How does a small protein grip a largely helical surface where arginines and lysines lie among hydrophobic side chains? That is the problem posed by this site on the archaeal ribonuclease VapC.

Target sequence: MAKRVKPELIYMDTSAMIALASRTDKNHKKAREFFEKSIRGGIKFVVGRPVLVEFLNGVSKRVNKKTAIQLYKSYAKSRVVIIEKEREEDWEKAWEIFEKYEDQNGMDVVDCLSFAIMERLKIREAFTFDKDFEVYGFKRLPDR

Starting minibinder: MIKLFEIEGFTIKKLIEKITRDDFTIEYYEATYEDDNKKQYIVAFIYDKDDKLLMFLIIFDEKK

Folding the sequences together gives this model.
Amino acid sequence: MAKRVKPELIYMDTSAMIALASRTDKNHKKAREFFEKSIRGGIKFVVGRPVLVEFLNGVSKRVNKKTAIQLYKSYAKSRVVIIEKEREEDWEKAWEIFEKYEDQNGMDVVDCLSFAIMERLKIREAFTFDKDFEVYGFKRLPDR
Amino acid sequence: MIKLFEIEGFTIKKLIEKITRDDFTIEYYEATYEDDNKKQYIVAFIYDKDDKLLMFLIIFDEKK
């Protein structure tokens, strides 16, 4: 029985995007090595639009707007990163998750949107340095 | 030598590192933003096996 072949997908969150872009981030080297290895291995990354917004706002504020604009163009035109537009059902699921995990103050709405998107797309692995992905039940990459 | 892509506002300087593994190539360049040579950027260009651009990255230092 022939398997339907799809590219292997890994979700990428804001912490990973920052780690890639900021040379002084403590995870910069790990992030670069994992990103490089993953692309060479044929993996595509999925970034939810809410995560992209959070990342670009952070770059604009902390670095400058021109850099954020060029990074937007890079991610928007990338052949290895897919920008996933959140759907109304993702918002509904995200609010349910946000309420369910009321004891996890660090698990913000953007995290919950990411979890909802990952569930909808059946992605179980995340390129992230945020432990809340493991708290929700996803595998964090790169491995320690 | 692969022809560099223009990134508006950035001037690409010298090559820092070139990694070729299997058929993938990643080139890291020093870069400056709008003649501000006090702040250093790195631009990475990632190419597939056919030397077509997959993506570029801008790597920056955080402000103090």

Every structure and every change in binding described here comes from computation, and none is confirmed by experiment. Mutated residues always belong to the binder, and the residues they touch belong to the target.

## Mutant 1

Q: Binder Y33 rests against target N64 and K66, and binder I59 against R23 and H28. Should Y33→E + I59→E be considered a predicted gain-of-binding mutant?

A: Yes, it is predicted to gain binding and becomes the running best. E33 forms a salt bridge with K66 and a hydrogen bond with N64, while E59 pairs with R32 and hydrogen-bonds to H28. Matching acids to this basic surface probably helps, though neither mutation is tested alone.

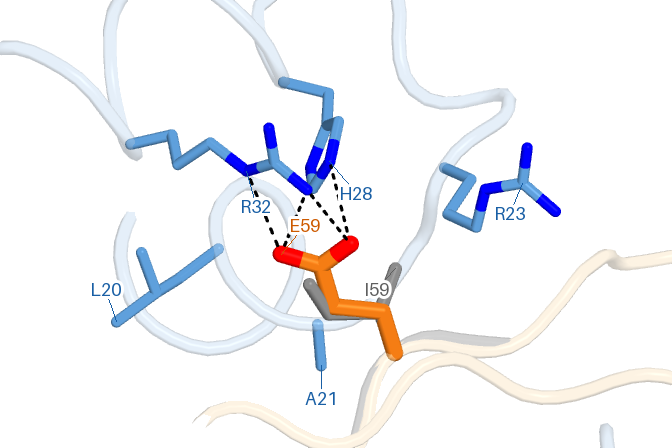
I59→E beside target R23, H28 and R32, with the old side chain gray, the new one orange and target residues blue. The close-ups each come from a single predicted structure, whose polar contacts are dashed; some don't hold up in repeat predictions, and the text doesn't count them.

## Mutant 2

Q: Binder E8 has a salt bridge to K73 and a backbone hydrogen bond to Q70, and G9 grazes K66. Is E8→M + G9→A predicted to outperform the running best?

A: No, it underperforms in the model. A9 meets K66, but M8 keeps neither polar link, which may explain the loss.

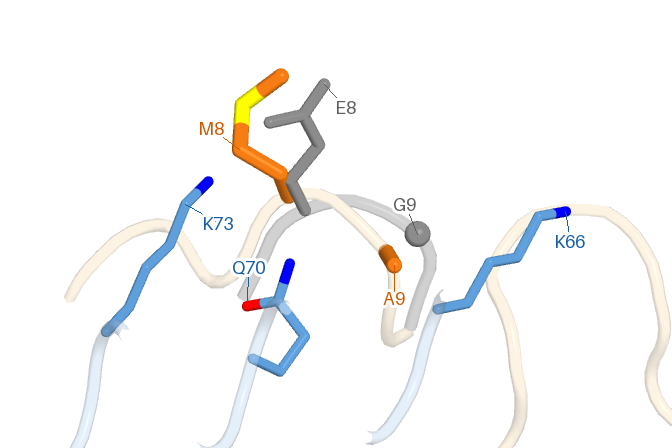
E8→M + G9→A with target K66, Q70 and K73.

## Mutant 3

Q: Binder F10 lies across K66, T67 and Q70, and F56 against Q70 and S74. Is predicted binding enhanced by F10→M + F56→Y?

A: No, it is diminished. M10 finds no lasting contact, and Y56 adds a hydrogen bond to the S74 backbone but leaves Q70. Lost aromatic packing around Q70 is a plausible cause.

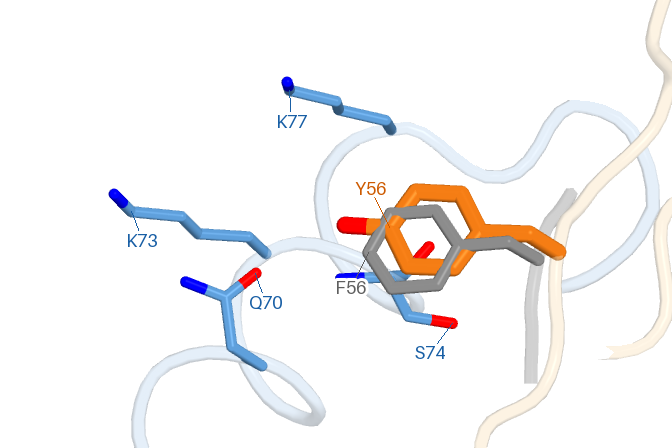
F56→Y with target Q70, K73, S74 and K77.

## Mutant 4

Q: Binder L53 and L54 make backbone hydrogen bonds to R79, and L57 touches L20 and F35. Should we expect a gain of binding from L53→N + L54→P + L57→I?

A: No, the predicted loss is large. I57 retains F35, but N53 and P54 both disengage. Proline has no amide hydrogen and fits strands poorly, so it probably disrupts the backbone pairing with the target loop.

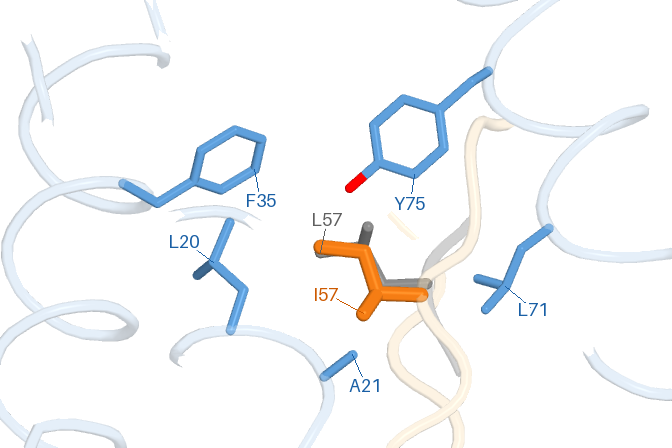
L57→I near target L20, F35 and Y75.

## Mutant 5

Q: Binder R21 sits against R40, M55 nestles among Y75, S78, V80 and V81, and L57 meets L20 and F35. Does R21→K + M55→H + L57→N outperform the running best in the model?

A: No, they are predicted to perform alike, so the running best stays. K21 still faces a like charge, and N57 makes only glancing contact. H55 occupies much the same pocket and hydrogen-bonds to S78, perhaps offsetting lost packing.

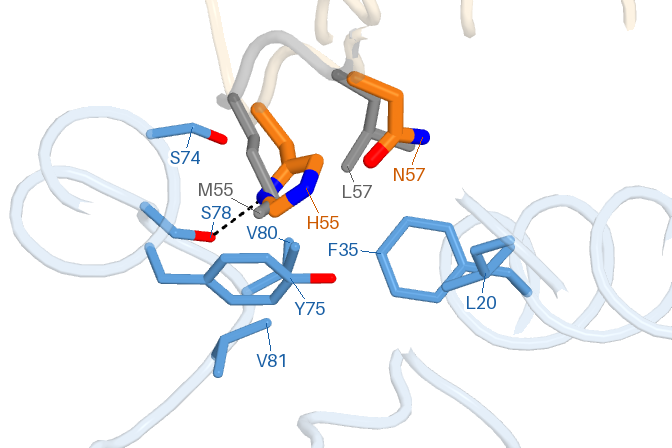
M55→H + L57→N with target F35, Y75, S78 and V80.

## Mutant 6

Q: Binder F10 covers K66, T67 and Q70, K52 has a backbone hydrogen bond to R79, and D61 pairs with R23. Does F10→N + K52→V + D61→E enhance computed binding?

A: No, it is greatly diminished. E61 keeps the salt bridge and V52 leans on R79, but N10 only brushes Q70. Removing the ring is the likeliest cause, especially as binder I7 and E8 also lose their links to Q70.

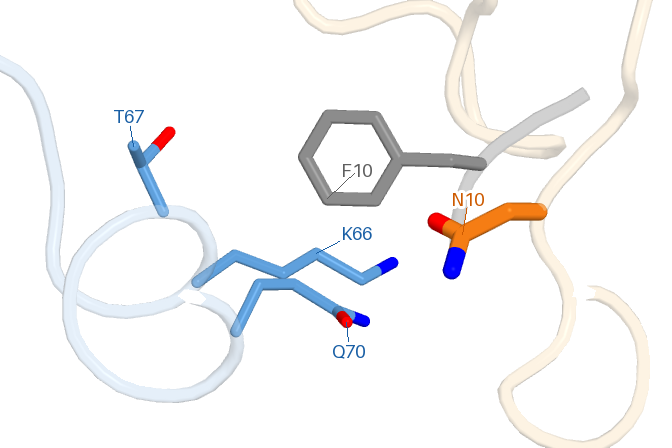
F10→N with target K66, T67 and Q70.

## Mutant 7

Q: Binder G9 skims K66, while the F56 ring presses on Q70 and S74. Does G9→D + F56→V count as a predicted gain of binding?

A: No, it is predicted to lose binding. D9 touches K66 without forming a salt bridge, and V56 keeps only the backbone hydrogen bond to S74. Valine may be too short to cover this helix.

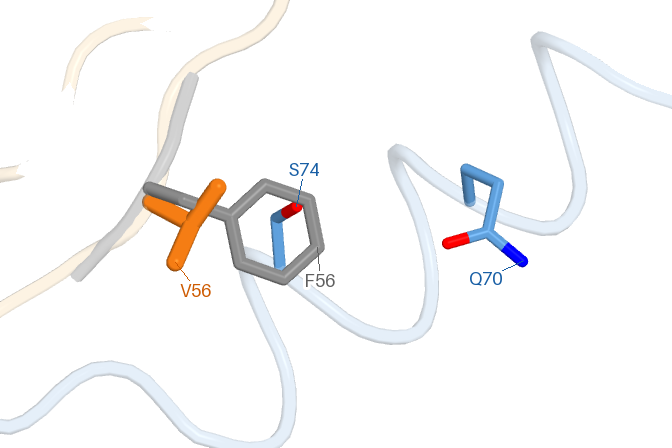
F56→V with target Q70 and S74.

## Mutant 8

Q: Binder D61 pairs with R23, and E62 with R62 while hydrogen-bonding to S22. Is D61→E + E62→D expected to outperform the running best?

A: No, predicted binding is about equal, and the swap is not kept. Both salt bridges and the S22 bond survive, suggesting that this loop accommodates acids of either length.

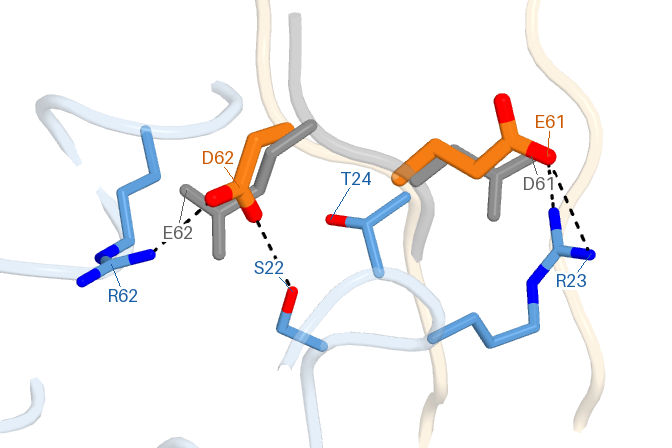
D61→E + E62→D with target S22, R23, T24 and R62.

## Mutant 9

Q: Binder E33 engages N64 and K66, K52 bonds through its backbone to R79, and L57 contacts L20 and F35. Is modelled binding enhanced by E33→D + K52→E + L57→N?

A: No, it is essentially unaltered, and the running best stands. D33 holds the K66 salt bridge, E52 scarcely reaches R79, and N57 hydrogen-bonds to the L20 backbone. Small gains and losses may cancel.

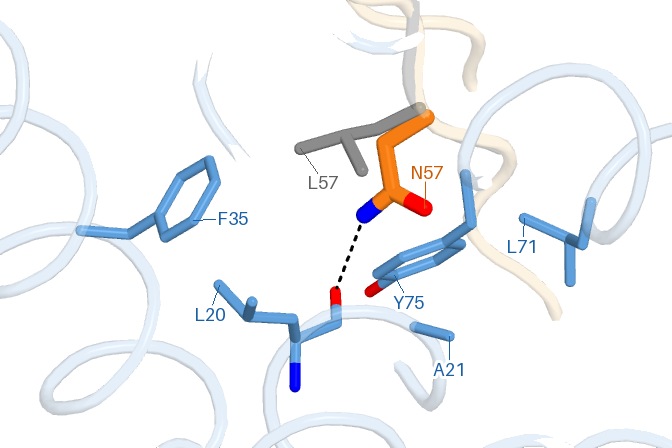
L57→N near target L20, A21 and F35.

## Mutant 10

Q: Binder G9 grazes K66, E33 pairs with that lysine, and F60 tucks against A21, S22, V59 and V63. Should G9→L + E33→R + F60→L be considered a predicted gain?

A: No, computed binding falls sharply. L9 touches K66, but R33 puts a positive charge beside it. L60 keeps its backbone bonds, yet its side chain reaches only V63. Repulsion and lost packing could both contribute.

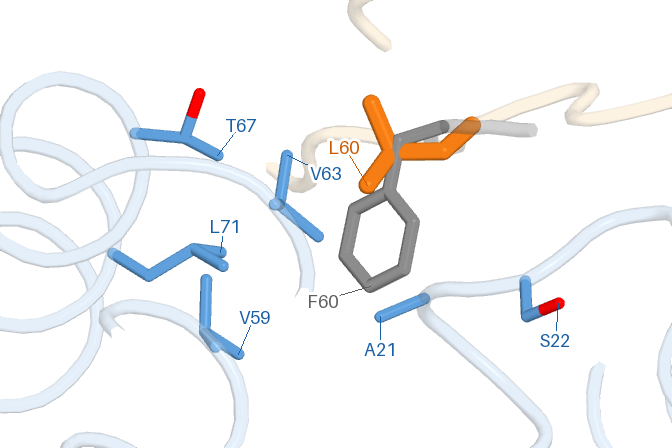
F60→L with target A21, S22, V59 and V63.

## Mutant 11

Q: Binder I7 leans on Q70, and F24 on R40. Does I7→Q + F24→P beat the running best at predicted binding?

A: No, it underperforms by a wide margin. Q7 has no stable partner, although P24 adds contact with I39 and a backbone hydrogen bond to R40. The cost may come from losing the isoleucine's packing or from placing proline in a strand.

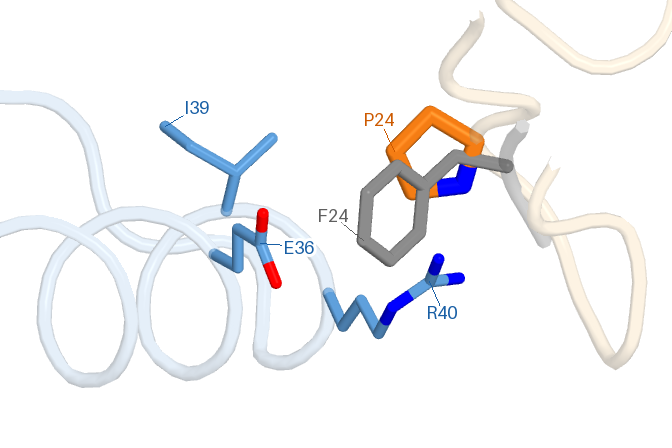
F24→P with target E36, I39 and R40.

## Mutant 12

Q: Binder I46 hardly reaches F35, whereas F60 fits against A21, S22, V59 and V63. Is predicted binding enhanced by I46→V + F60→L?

A: No, it is much diminished. V46 remains marginal, and the L60 side chain again meets only V63. A second large drop with leucine points to the missing ring, though an effect of V46 on the fold cannot be excluded.

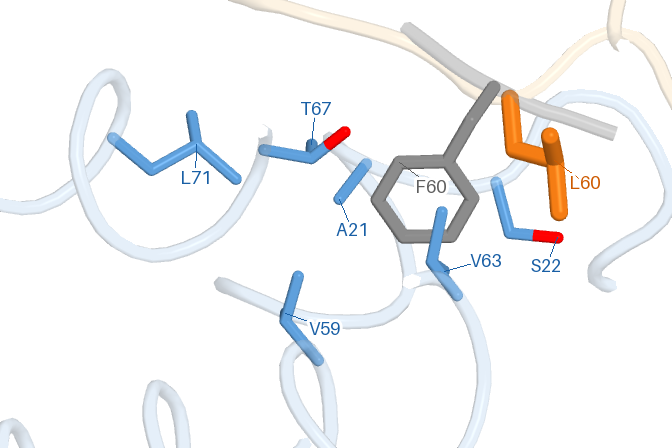
F60→L among target A21, S22, V59, V63, T67 and L71.

## Mutant 13

Q: Binder R21 adjoins R40, E59 bonds with H28 and R32, and E62 with S22 and R62. Is R21→M + E59→W + E62→Q a gain-of-binding mutant in the model?

A: No, it loses heavily in predicted binding. M21 stays on R40, W59 spreads over R23, H28 and R32 and bonds to the L20 backbone, and Q62 nearly lets go. The new contacts apparently cannot replace the salt bridges to R32 and R62.

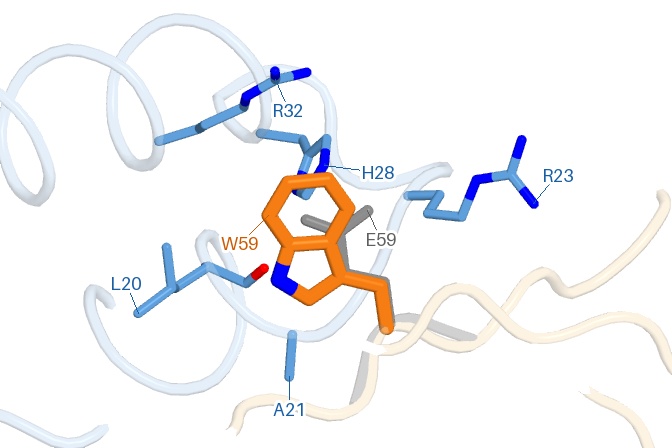
E59→W with target L20, R23, H28 and R32.

## Mutant 14

Q: Binder E8 links to Q70 and K73, M55 sits among Y75, S78, V80 and V81, and D61 pairs with R23. Is E8→P + M55→H + D61→E predicted to outperform the running best?

A: No, they perform alike in the model, and nothing carries forward. P8 rests on Q70, H55 hydrogen-bonds to S74 and S78, and E61 holds R23. These contacts may compensate for the lost K73 salt bridge.

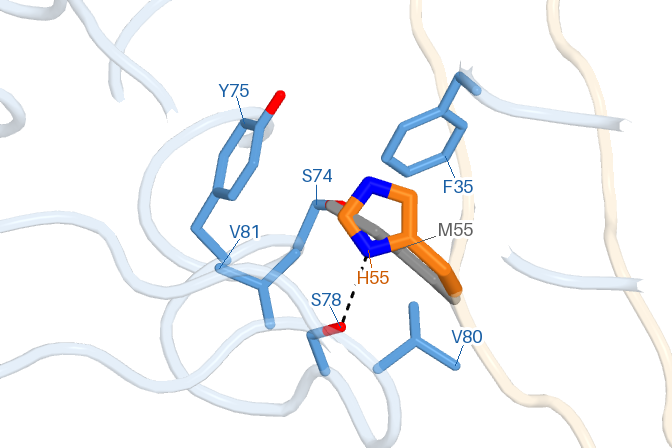
M55→H with target F35, S74, Y75 and S78.

## Mutant 15

Q: Binder G9 lightly touches K66, F24 lies on R40, and F56 on Q70 and S74. Does G9→D + F24→N + F56→T enhance modelled binding?

A: No, it is diminished. D9 makes little contact and N24 stays against R40. Like valine, T56 preserves the backbone bond to S74 without the ring's packing, a likely contributor, although both mutants also carry G9→D.

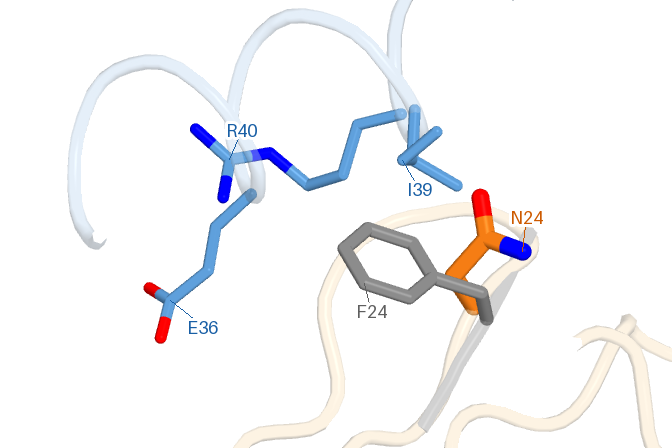
F24→N with target E36, I39 and R40.

## Mutant 16

Q: Binder F10 spans K66, T67 and Q70, F24 touches R40, and E33 engages N64 and K66. Should we expect a gain of binding from F10→Y + F24→I + E33→D?

A: Yes, it is predicted to gain binding and becomes the running best. Y10 keeps a ring on Q70 and hydrogen-bonds to T67, and D33 retains the K66 salt bridge. I24 reaches I39, and the backbones of binder I19, R21 and I24 now bond to target R40. Since E33→D also appears in a neutral mutant, the other mutations seem likelier sources, but neither is isolated.

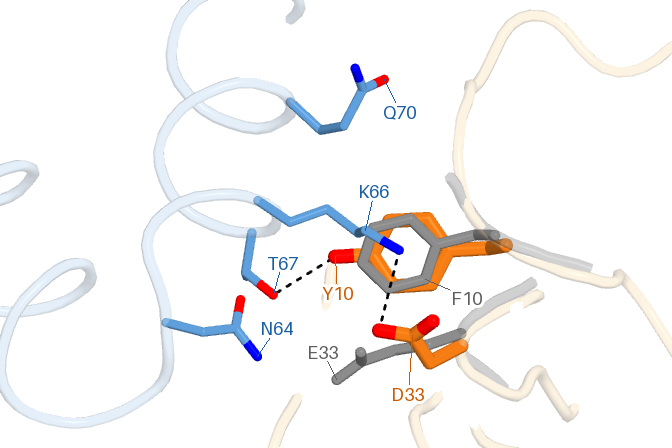
F10→Y + E33→D with target N64, K66, T67 and Q70.

## Mutant 17

Q: Binder M55 now contacts F35, Y75, S78, V80 and V81, L57 touches F35, and F60 lies against A21, S22, V59 and V63. Does M55→F + L57→I + F60→S outperform the running best in the model?

A: No, it is predicted to underperform. F55 adds contact with S74 and I57 with L20, but S60 keeps only its backbone bonds and V63. Losing the ring at position 60 probably outweighs those additions.

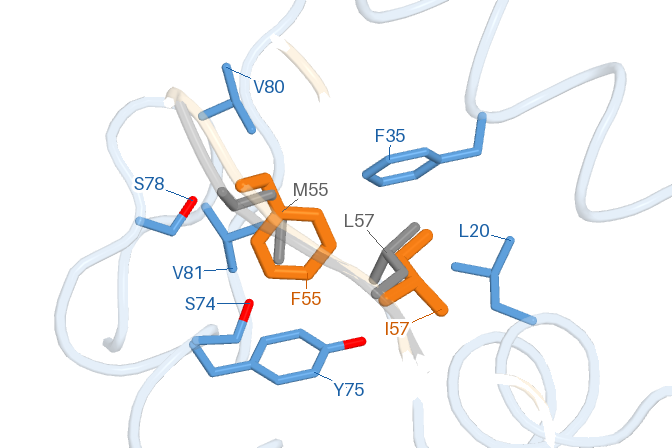
M55→F + L57→I with target L20, F35, S74 and Y75.

## Mutant 18

Q: Binder Y10 bonds to T67 and covers Q70, while I58 presses on T67 and L71. Is predicted binding enhanced by Y10→L + I58→A?

A: No, it is sharply diminished. L10 still meets Q70 but has no hydroxyl for T67, and A58 merely skims A21, L71 and S74. Both mutations plausibly loosen the hold on the same helix.

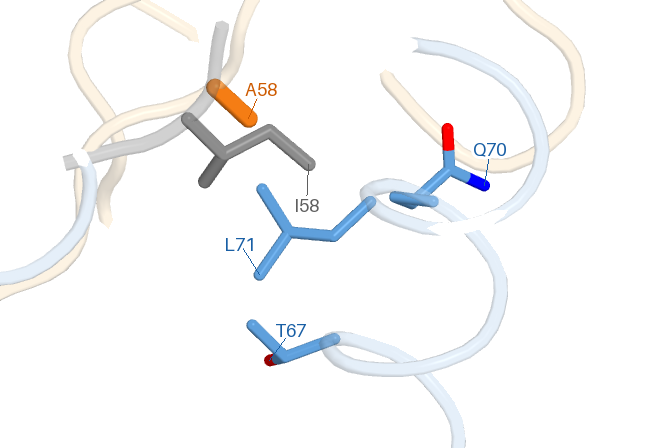
I58→A with target T67, Q70 and L71.

## What the predictions favor

The overall best is mutant 16, which carries F10→Y + F24→I + Y33→D + I59→E relative to the start. It is predicted to bind far better than the starting design, with a confidently modelled interface.

Final sequence: MIKLFEIEGYTIKKLIEKITRDDITIEYYEATDEDDNKKQYIVAFIYDKDDKLLMFLIEFDEKK

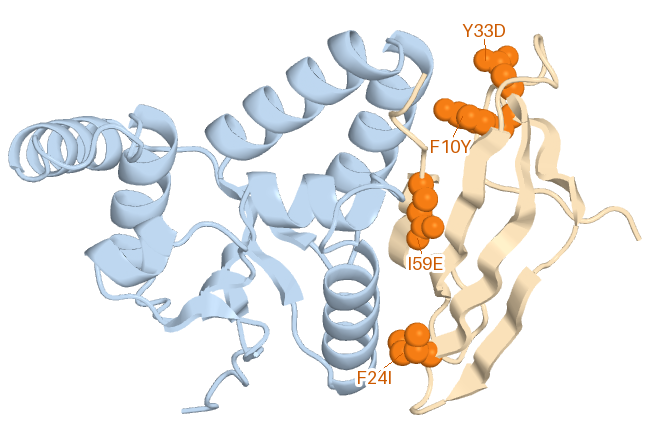
The final complex, with the target pale blue, the binder pale orange and side chains that differ from the start as orange spheres.

Binder residues 54 to 62 form the heart of the modelled interface, secured by backbone pairing with target R79 at one end and A21 and R23 near the other. The predictions favor phenylalanine at binder positions 56 and 60, an aromatic ring at 10, and isoleucine at 24 and 58. They also favor acids at 33, 59, 61 and 62, facing target K66, R32, R23 and R62 respectively. Binder positions 55 and 57 appear more forgiving and accept some polar residues.

Because the mutations come in groups, each preference is an inference. Taken together, the predictions argue against replacing the rings at 10, 56 and 60 with smaller side chains, removing or reversing the charges at 33, 59 and 62, and putting proline into the strands at 24 or 54.